Supplementary Note: Sequential mutations in a nanobody against a PIN-family toxin

The target is the toxin component (PIN family) of a toxin-antitoxin system from a Flavobacteriales bacterium; the sequence may be a single domain of it.

Target sequence: MRVRLVVDANIILSALIGGELRWFREVLANNEFDLLVSTVLLEEVERVASKSYFRKYFTVDEVVEIMAIIGRNGTMVKAGPPHEKACRDPKDDYLLALAQKGKADVLITGDDDLLVLKRHGKTRIVKPAAFRKEFL

Starting nanobody (VHH), numbered sequentially along the chain: QVQLVESGGGLVRPGGSLRLSCAASGSTDNIFQMGWYRQAPGKQRELVARIILVSLKVYADSVKGRFTISRDNAKNAVYLQMNSLKPEDTAVYYCNAELGFGGNGNYWGQGTQVTVSS

The predicted pose of the binder on its target:
């Protein structure tokens, strides 16, 4: 039985910056995990990763590589608009909508506005370190 | 399964322009990247341009600034606008689509000839 994951765009970008790609690549390559994505999530990752500020941290080729791995290994969820405001920051509601529609087991984020919820339905909301300790 | 049909090739003088089109049909929801490759006689097929996931674009160095890839999601089509064409751009151009998100495989069109010659 595969663990269904949603990973916050900022966590994906952080993995590119800090050389923490190993744990994220491990998740992508491991059949025990199912990375759930939506068009909104992918747009956010691509938008931020394309900014010139980030070129000092990672190359365009590295962005291309990780996005191709996501396409090959991830699961696209057609998440509709957020059902209700469950978070103080409206821009994070798309993550909750994705988690709900995709029936995610875990939502990985560093955003305190999401973390304060602890759960959204059946989905646990955890920091990357807690995820790595429990699952990796 | 995905079928790809290219069009828009032809003969053009150096400095001219052409626009290639590629229409996809079949299991198009599983496509995570589409793009263009080319193969000149006696050479290996090489990447020209591709679109990955939503909007991330990659170009071969030899075509940067001259070629532009774009996509029309409503028509499941990808386009290659080729400007400032050079004799070195002469090749058969192939549309490619790679499936992910639960699908797999790479699919290729039949190819369209582009000839840049005086």
């Amino acid at each position: 039985m595969r663990v269904r994951l949603v990973v916050d765009a900022n966590i994906i970008l952080s993995a590119l910056i800090g050389g923490e790609l190993r744990w994220f690549r491990e998740v992508l390559a491991n059949n025990e995990f199912d990375l759930l994505v939506s068009t909104v999530l992918l747009e956010e990752v691509e938008r931020v990763a394309s900014k010139s500020y980030f070129r000092k941290y990672f190359t365009v080729d590295e962005v291309v590589e990780i996005m191709a791995i996501i396409g090959r290994n991830g699961t696209m969820v057609k998440a509709g608009p957020p059902h209700e405001k469950a978070c103080r920051d409206p821009k994070d509601d798309y993550l909750l909508a994705l988690a709900q529609k995709g029936k995610a087991d875990v939502l990985i984020t560093g955003d305190d506005d999401l973390l304060v919820l602890k759960r959204h339905g059946k989905t646990r909301i955890v920091k990357p370190a807690a995820f790595r300790k429990e699952f990796l | 399964q995905v079928q790809l049909v290219e069009s828009g090739g032809g003969l053009v003088r150096p400095g001219g322009s052409l626009r290639l089109s590629c229409a996809a049909s079949g299991s198009t929801d599983n496509i995570f990247q589409m793009g263009w490759y080319r193969q000149a006689p006696g050479k290996q097929r090489e990447l020209v341009a591709r679109i990955i996931l939503v909007s991330l674009k990659v170009y071969a160095d030899s075509v940067k600034g001259r070629f532009t890839i774009s996509r029309d999601n409503a028509k499941n089509a990808v386009y290659l606008q080729m400007n400032s064409l050079k004799p070195e751009d002469t090749a058969v151009y192939y549309c490619n689509a790679e499936l992910g998100f639960g699908g797999n495989g790479n699919y290729w069109g039949q190819g369209t000839q582009v000839t840049v010659s005086s």

The structures, contacts and binding effects described here all come from computation; they are a prediction model's reasonable guesses, and none has been measured.

1. The first mutation is F101L, in CDR3. In the parent, binder Phe101 makes a backbone-to-backbone hydrogen bond with target Gly71 and packs on Gly71, Gly74, Thr75 and Met76, where a helix end meets a strand. The F101L mutant's binding to the target is predicted to outperform the parent's. Leu101 keeps the bond with Gly71, adds backbone bonds with Gly74 and Met76, and packs on Met76. Binder Gly102 also gains a backbone bond with Gly74. The smaller side chain may let the loop backbone pair more fully with the target. F101L is carried forward.

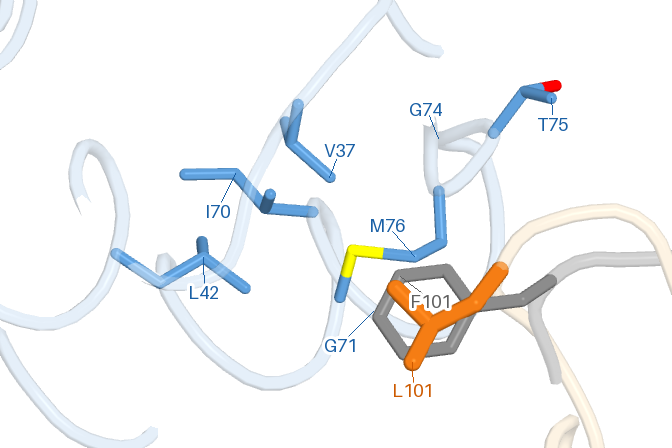
Close-up of F101L, with the old side chain in gray, the new one in orange and target residues, including Gly71, Gly74, Thr75 and Met76, in blue. Dashes in these pictures mark polar contacts in a single prediction; the text goes by what most predictions agree on, which may be fewer bonds.

2. This mutant combines D29S (CDR1), V54I (CDR2) and L101F (CDR3). In the parent, binder Asp29 forms a salt bridge with target Lys78; Val54 packs on Leu42, Glu43 and Glu46 and bonds to Glu46 through its backbone; Leu101 has the contacts just described. Introduced into this binder, the three mutations together are predicted to be a neutral change for binding. Ser29 has no charge to pair with Lys78 and makes no lasting contact. Ile54 reproduces Val54's contacts. Phe101 regains broad packing, now including Val37, but the backbone bonds with Gly74 and Met76 disappear. Gains and losses may offset one another, though the mutant cannot apportion them. The parent is retained.

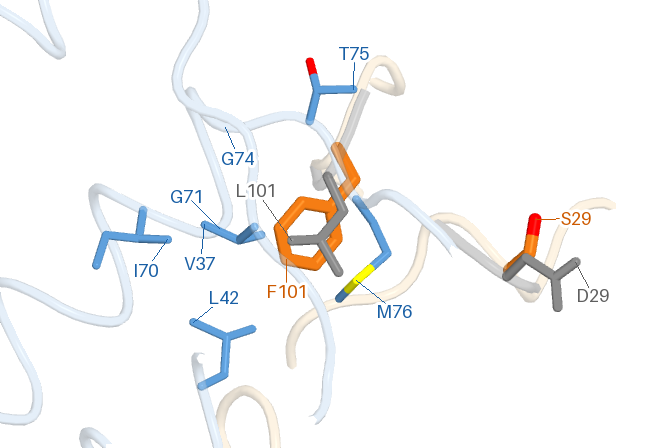
Close-up of L101F and D29S, with target residues including Val37, Gly71, Gly74 and Met76.

3. The mutation is L56F, in CDR2. Binder Leu56 packs on target Glu46 and Met67, between two helices. L56F yields a binder that, compared to the parent, is predicted to grip the target just as firmly. Phe56 keeps both contacts, reaches Val63 and adds a backbone hydrogen bond to Glu46. Nearby, Ile52 gains packing on Met67 while Leu53 loses its packing on Gly71. The larger aromatic ring suits this greasy surface, but its extra contact may be paid for by the neighbor's loss. The parent stays unchanged.

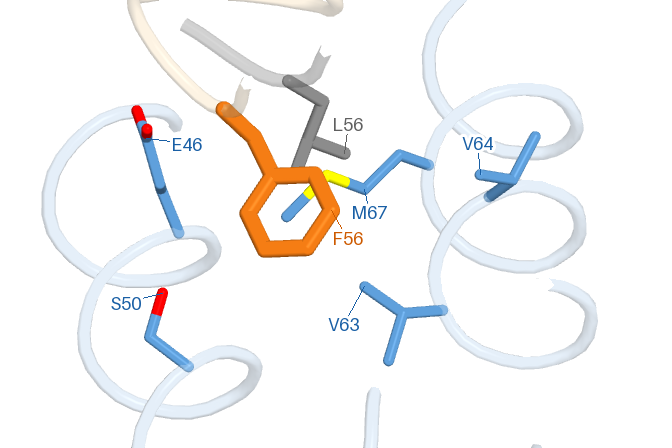
Close-up of L56F, with target residues Glu46, Ser50, Val63, Val64 and Met67.

4. Three mutations come together: F32N (CDR1), V54D and V58I (both CDR2). Binder Phe32 packs on target Ala68, Gly71 and Arg72; Val54 packs on Leu42, Glu43 and Glu46 and bonds to Glu46 through its backbone; Val58 packs on Val64. Note: the combination is expected to weaken the complex with the target. The binder shifts on the surface. Asn32 hydrogen-bonds to the backbone of Gly71, and Ile58 packs on Glu46 and Met67, but Asp54 makes no lasting contact. The Asp29–Lys78 salt bridge and Leu53's packing on Leu42 and Met67 are also lost. Placing a negative charge near Glu43 and Glu46 is a plausible contributor, although no single mutation can be blamed. The parent is kept.

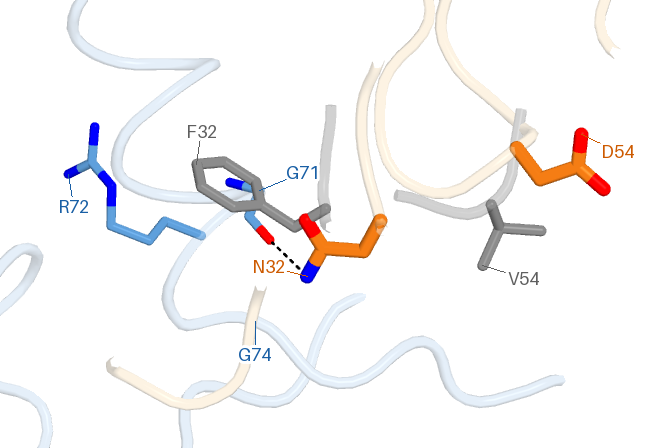
Close-up of F32N and V54D, with the old binder laid onto the new pose and target residues Gly71, Arg72 and Gly74.

5. The next mutant carries F32T and Q33E in CDR1 and V54H in CDR2. Phe32 and Val54 have the packing contacts given above, while binder Gln33 only lightly contacts target Ala68 and Arg72. Change: F32T, Q33E and V54H. Predicted effect on the binder's hold on the target: much looser. The model finds no dependable placement for this mutant, so its new contacts cannot be read. Replacing aromatic Phe32 with small, polar Thr probably sacrifices packing, but the three effects remain entangled. The parent remains in place.

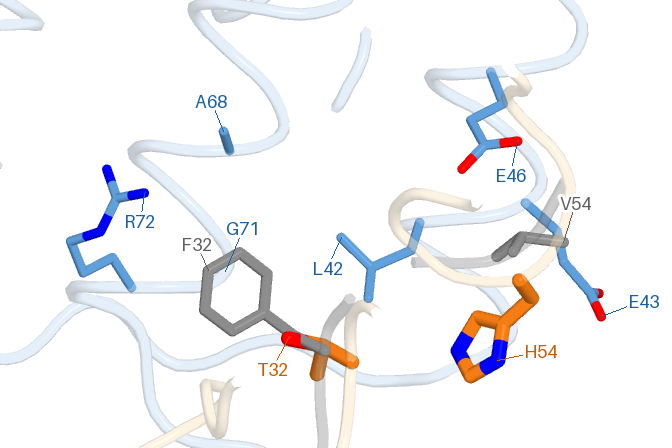
Close-up of V54H and F32T, with the mutant laid onto the earlier design's pose and target residues including Leu42, Glu43, Glu46, Gly71 and Arg72.

6. This mutant joins F32H (CDR1) with I52F and L53G (CDR2). Phe32 packs on target Ala68, Gly71 and Arg72. Binder Ile52 lies lightly against Glu46, Val64, Met67 and Ala68, and Leu53 packs on Leu42, Met67 and Gly71. The triple mutant's binding to the target is predicted to underperform the parent's by a wide margin. Again the model offers no trustworthy arrangement. L53G removes a whole hydrophobic side chain, and F32H swaps a greasy ring for a more polar one; either could hurt, and the data do not separate them from I52F. The parent is not replaced.

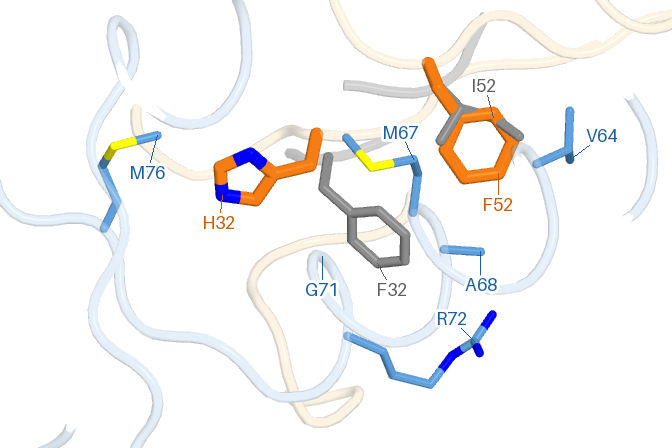
Close-up of F32H and I52F, with the mutant laid onto the earlier design's pose and target residues including Val64, Met67, Ala68, Gly71 and Arg72.

7. A single mutation, Q33N, is made in CDR1. Binder Gln33 makes only light contact with target Ala68 and Arg72. Introduced into this binder, Q33N is predicted to be a setback for binding. Asn33 makes no lasting contact, while Ile52 gains packing on Met67. Asn is one carbon shorter than Gln, so lost reach is a reasonable inference, though such small contact changes explain the result only partly. The parent carries on without it.

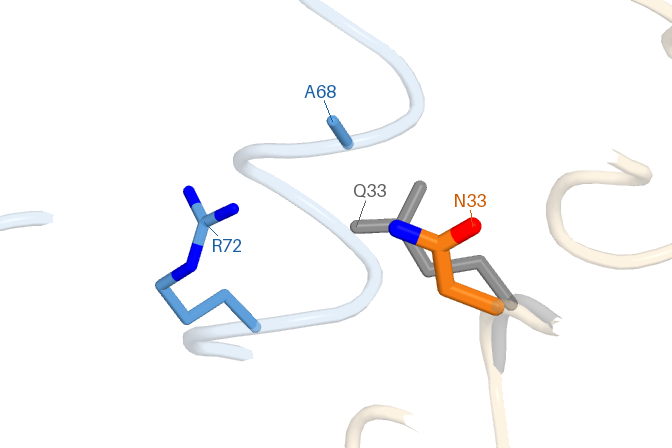
Close-up of Q33N, with target residues Ala68 and Arg72.

8. L53V and V54N in CDR2 are combined with E98Y in CDR3. Leu53 packs on target Leu42, Met67 and Gly71; Val54 packs on Leu42, Glu43 and Glu46 and bonds to Glu46 through its backbone; binder Glu98 packs on Arg72 and forms a salt bridge with it. The combination yields a binder that, compared to the parent, is predicted to grip the target far less firmly. Val53 still packs on Leu42 and Met67 and adds Glu46. Asn54 hydrogen-bonds to Glu43 and keeps the backbone bond to Glu46, but loses packing on Leu42. Tyr98 only grazes Gly71 and Arg72. Loss of the charge pairing with Arg72 may contribute, without being isolated as the cause. The parent is unchanged.

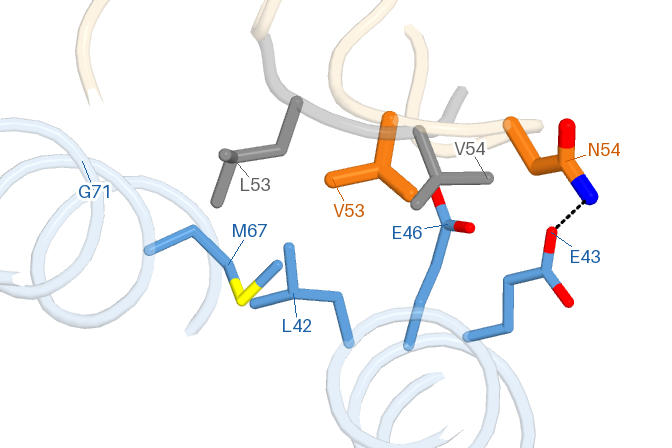
Close-up of L53V and V54N, with target residues Leu42, Glu43, Glu46, Met67 and Gly71.

9. F32D (CDR1), V58I (CDR2) and L101I (CDR3) are introduced together. Phe32 packs on target Ala68, Gly71 and Arg72, Val58 packs on Val64, and Leu101 packs on Met76 while its backbone bonds with Gly71, Gly74 and Met76. Note: this trio is expected to weaken the complex with the target severely. No reliable pose emerges, so the replacement contacts are unknown. F32D puts a charge where an aromatic ring had packed, a likely cost, but the contributions of Ile58 and Ile101 cannot be judged. The parent is retained.

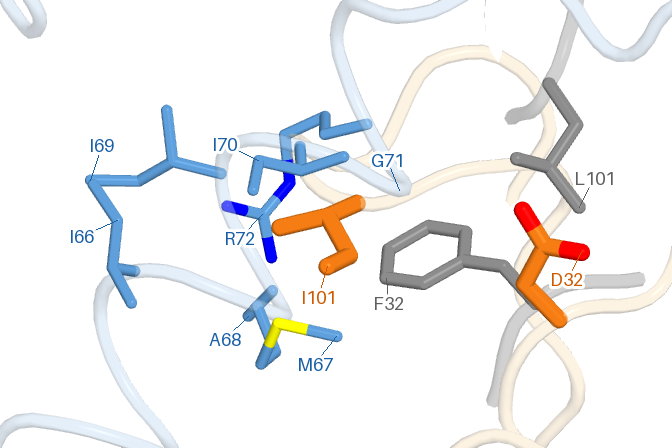
Close-up of L101I and F32D, with the mutant laid onto the earlier design's pose and target residues including Met67, Ala68, Ile70, Gly71 and Arg72.

10. This mutant combines Q33N (CDR1) with L53G and L56F (CDR2). Gln33 lightly contacts target Ala68 and Arg72; Leu53 packs on Leu42, Met67 and Gly71; Leu56 packs on Glu46 and Met67. Change: Q33N, L53G and L56F. Predicted effect on the binder's hold on the target: tighter. Asn33 makes no lasting contact and Gly53 only brushes Glu46 and Met67, but Phe56 now packs on Glu46, Ala49, Ser50, Val60 and Val63. Phe32 moves from Ala68 and Arg72 toward Met67, and Val54 reaches Thr39. Removing Leu53's bulk may help the Phe56 ring settle among the helices, an inference about the set rather than proof for any member. All three mutations are carried forward, alongside F101L.

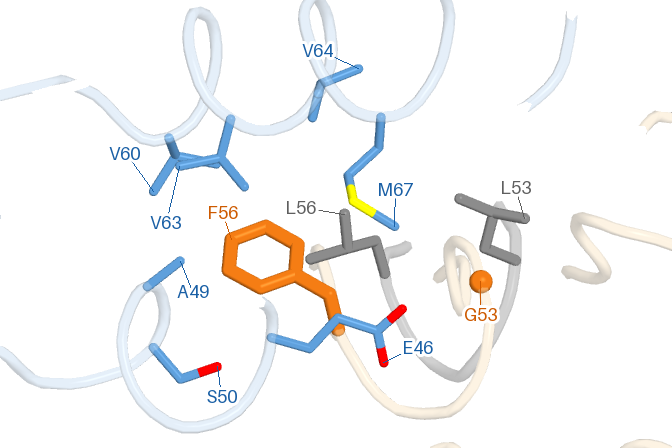
Close-up of L56F and L53G, with target residues including Glu46, Ala49, Ser50, Val60 and Val63.

11. G53Q alters CDR2 alone. In the new parent, binder Gly53 barely meets target Glu46 and Met67. The G53Q mutant's binding to the target is predicted to underperform the parent's by a large margin. Gln53 adds only a light touch on Leu42. Phe56 gains Met67 and Leu101 gains a backbone bond with Met76, yet Val54 loses its packing on Thr39, Leu42 and Glu43. The bulkier side chain may disturb its neighbor. Gly53 stays.

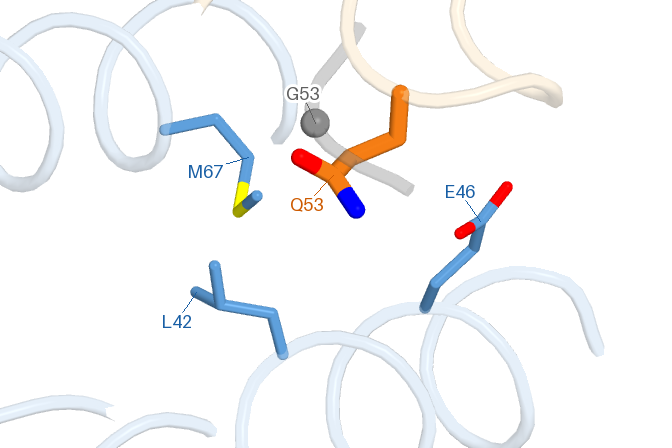
Close-up of G53Q, with target residues Leu42, Glu46 and Met67.

12. F32V (CDR1), G53D and V58T (CDR2) are tested together. Phe32 packs on target Met67 and Gly71; Gly53 lightly contacts Glu46 and Met67; Val58 lightly contacts Val60 and Val64. Introduced into this binder, the three mutations are predicted to be a serious setback for binding. The modelled placement is too uncertain to interpret. Asp53 would bring negative charge close to Glu46, a plausible penalty, but Val32 and Thr58 may matter as well. The parent is kept.

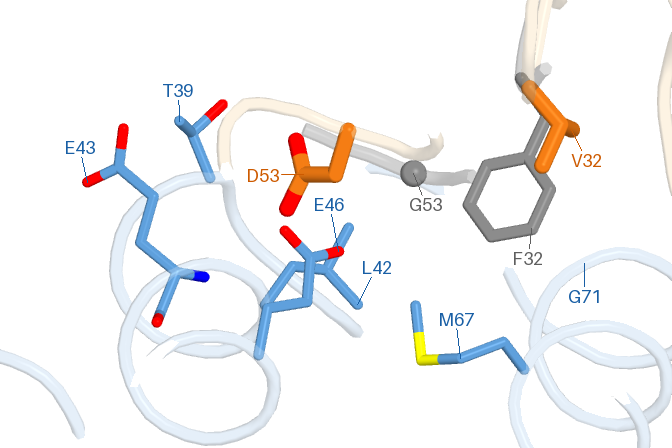
Close-up of F32V and G53D, with the mutant laid onto the earlier design's pose and target residues including Glu43, Glu46, Met67 and Gly71.

13. S55Q and F56A in CDR2 accompany G100L in CDR3. Binder Ser55 hydrogen-bonds to target Glu46 through both backbone and side chain; Phe56 packs on Glu46, Ala49, Ser50, Val60 and Val63; Gly100 lightly contacts Gly71. The combination yields a binder that, compared to the parent, is predicted to grip the target far less firmly. Its contacts cannot be resolved. Ala56 is too small to replace the packing of a Phe ring, which probably contributes, while the shares of Gln55 and Leu100 stay unknown. The parent persists.

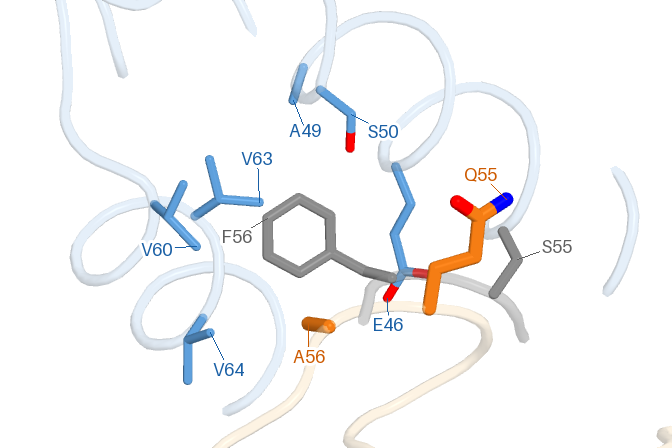
Close-up of F56A and S55Q, with target residues including Glu46, Ala49, Ser50, Val60 and Val63.

14. V58F is a single CDR2 mutation. Binder Val58 sits lightly against target Val60 and Val64. Note: V58F is expected to weaken the complex with the target greatly. Phe58 actually packs on both valines, so the listed contacts do not explain the loss. Val58 is retained.

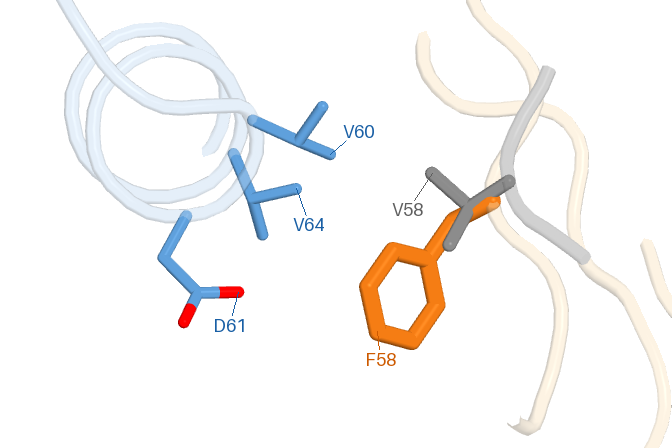
Close-up of V58F, with target residues Val60, Asp61 and Val64.

15. F32S (CDR1) is combined with I52Y and F56Y (CDR2). Phe32 packs on target Met67 and Gly71, Ile52 on Val64 and Met67, and Phe56 on Glu46, Ala49, Ser50, Val60 and Val63. Change: F32S, I52Y and F56Y. Predicted effect on the binder's hold on the target: much looser. No firm set of contacts can be assigned. Ser32 lacks the ring that packs in the parent, a probable loss, but the two tyrosines may also be at fault. The parent does not change.

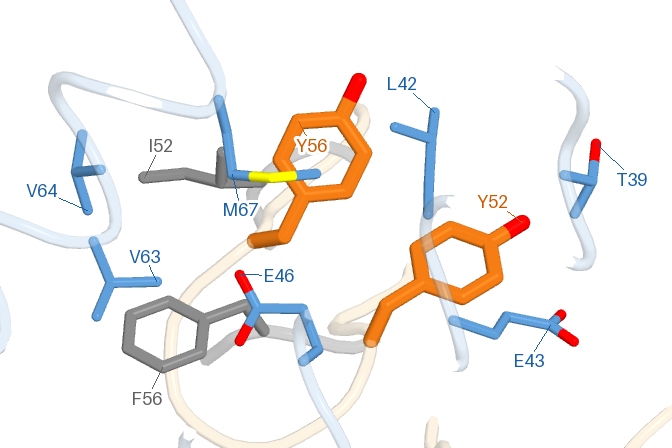
Close-up of F56Y and I52Y, with target residues including Glu46, Val63, Val64 and Met67.

16. F56L restores the original CDR2 residue within the current parent. Phe56 packs on target Glu46, Ala49, Ser50, Val60 and Val63. The F56L mutant's binding to the target is predicted to underperform the parent's. Leu56 retains Glu46, adds Val64 and makes a backbone hydrogen bond to Glu46, but loses Ala49, Ser50, Val60 and Val63. Its smaller side chain probably fills less of this surface. Phe56 remains.

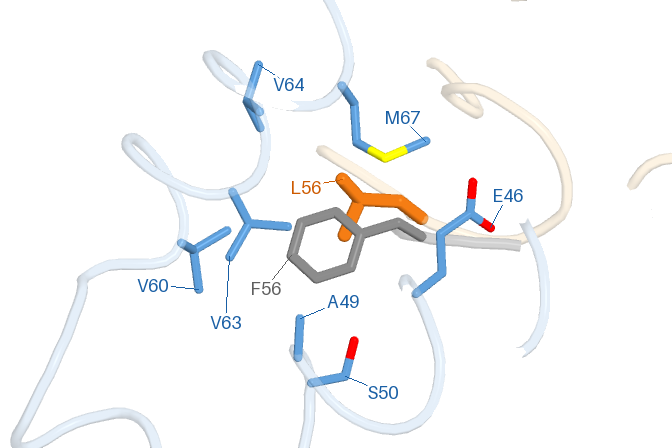
Close-up of F56L, with target residues including Glu46, Ala49, Ser50, Val60, Val63 and Val64.

The overall best design is the mutant of paragraph 10, which carries Q33N, L53G, L56F and F101L and is predicted to bind far better than the starting nanobody.

Final sequence: QVQLVESGGGLVRPGGSLRLSCAASGSTDNIFNMGWYRQAPGKQRELVARIIGVSFKVYADSVKGRFTISRDNAKNAVYLQMNSLKPEDTAVYYCNAELGLGGNGNYWGQGTQVTVSS

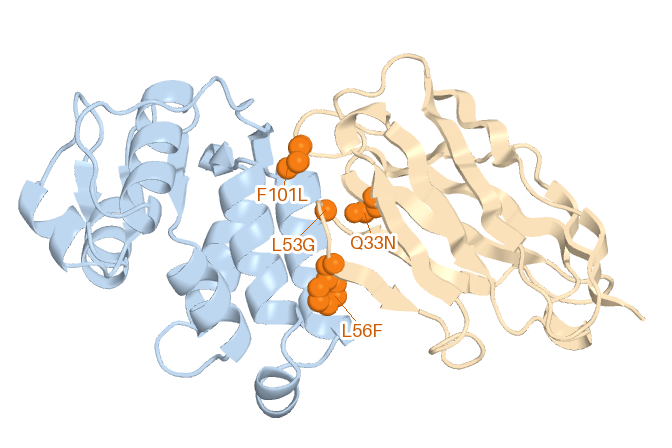
The whole final complex, with the target in pale blue, the binder in pale orange and the side chains that differ from the start as orange spheres.

What this target wants from a binder, as far as the predictions show, is a hydrophobic CDR2 set between its helices. They favor Phe56, which packs on Glu46, Ala49, Ser50, Val60 and Val63. Its advantage over Leu depends on context: the exchange is neutral beside Leu53 but matters once Gly53 and Asn33 are present. Gly53 is itself favored over Gln there, so bulk at that position is best avoided. Val58 should not become Phe, even though the contacts give no reason.

Beside them, Val54 packs on Thr39, Leu42 and Glu43. Ile appears tolerable there, whereas Asp, His and Asn occur only in losing combinations. Ile52 contributes packing on Val64 and Met67, and Ser55 holds Glu46 by hydrogen bonds; changes to either are unproven because they were never tested alone.

In CDR1, the predictions favor keeping the aromatic Phe32 against Met67 and Gly71. Every polar or smaller replacement appears in a losing mutant, though always with other mutations. Asn33 is a setback alone in the earlier parent yet is accepted in the final combination, so its own value remains open. Asp29 offers a salt bridge to Lys78, but its loss is tolerated in one mixed mutant.

In CDR3, Leu101 is favored over Phe when tested alone, joining backbone pairing with Gly71 to packing on Val37, Ile70, Gly71, Gly74 and Met76. That preference is modest in certainty, since a mixed mutant restoring Phe101 is neutral. Neighboring Gly102 pairs with Gly74 through its backbone. Overall, the predictions favor well-fitted hydrophobic side chains against the helices, backbone pairing along the strand, and no added negative charge near Glu43 and Glu46.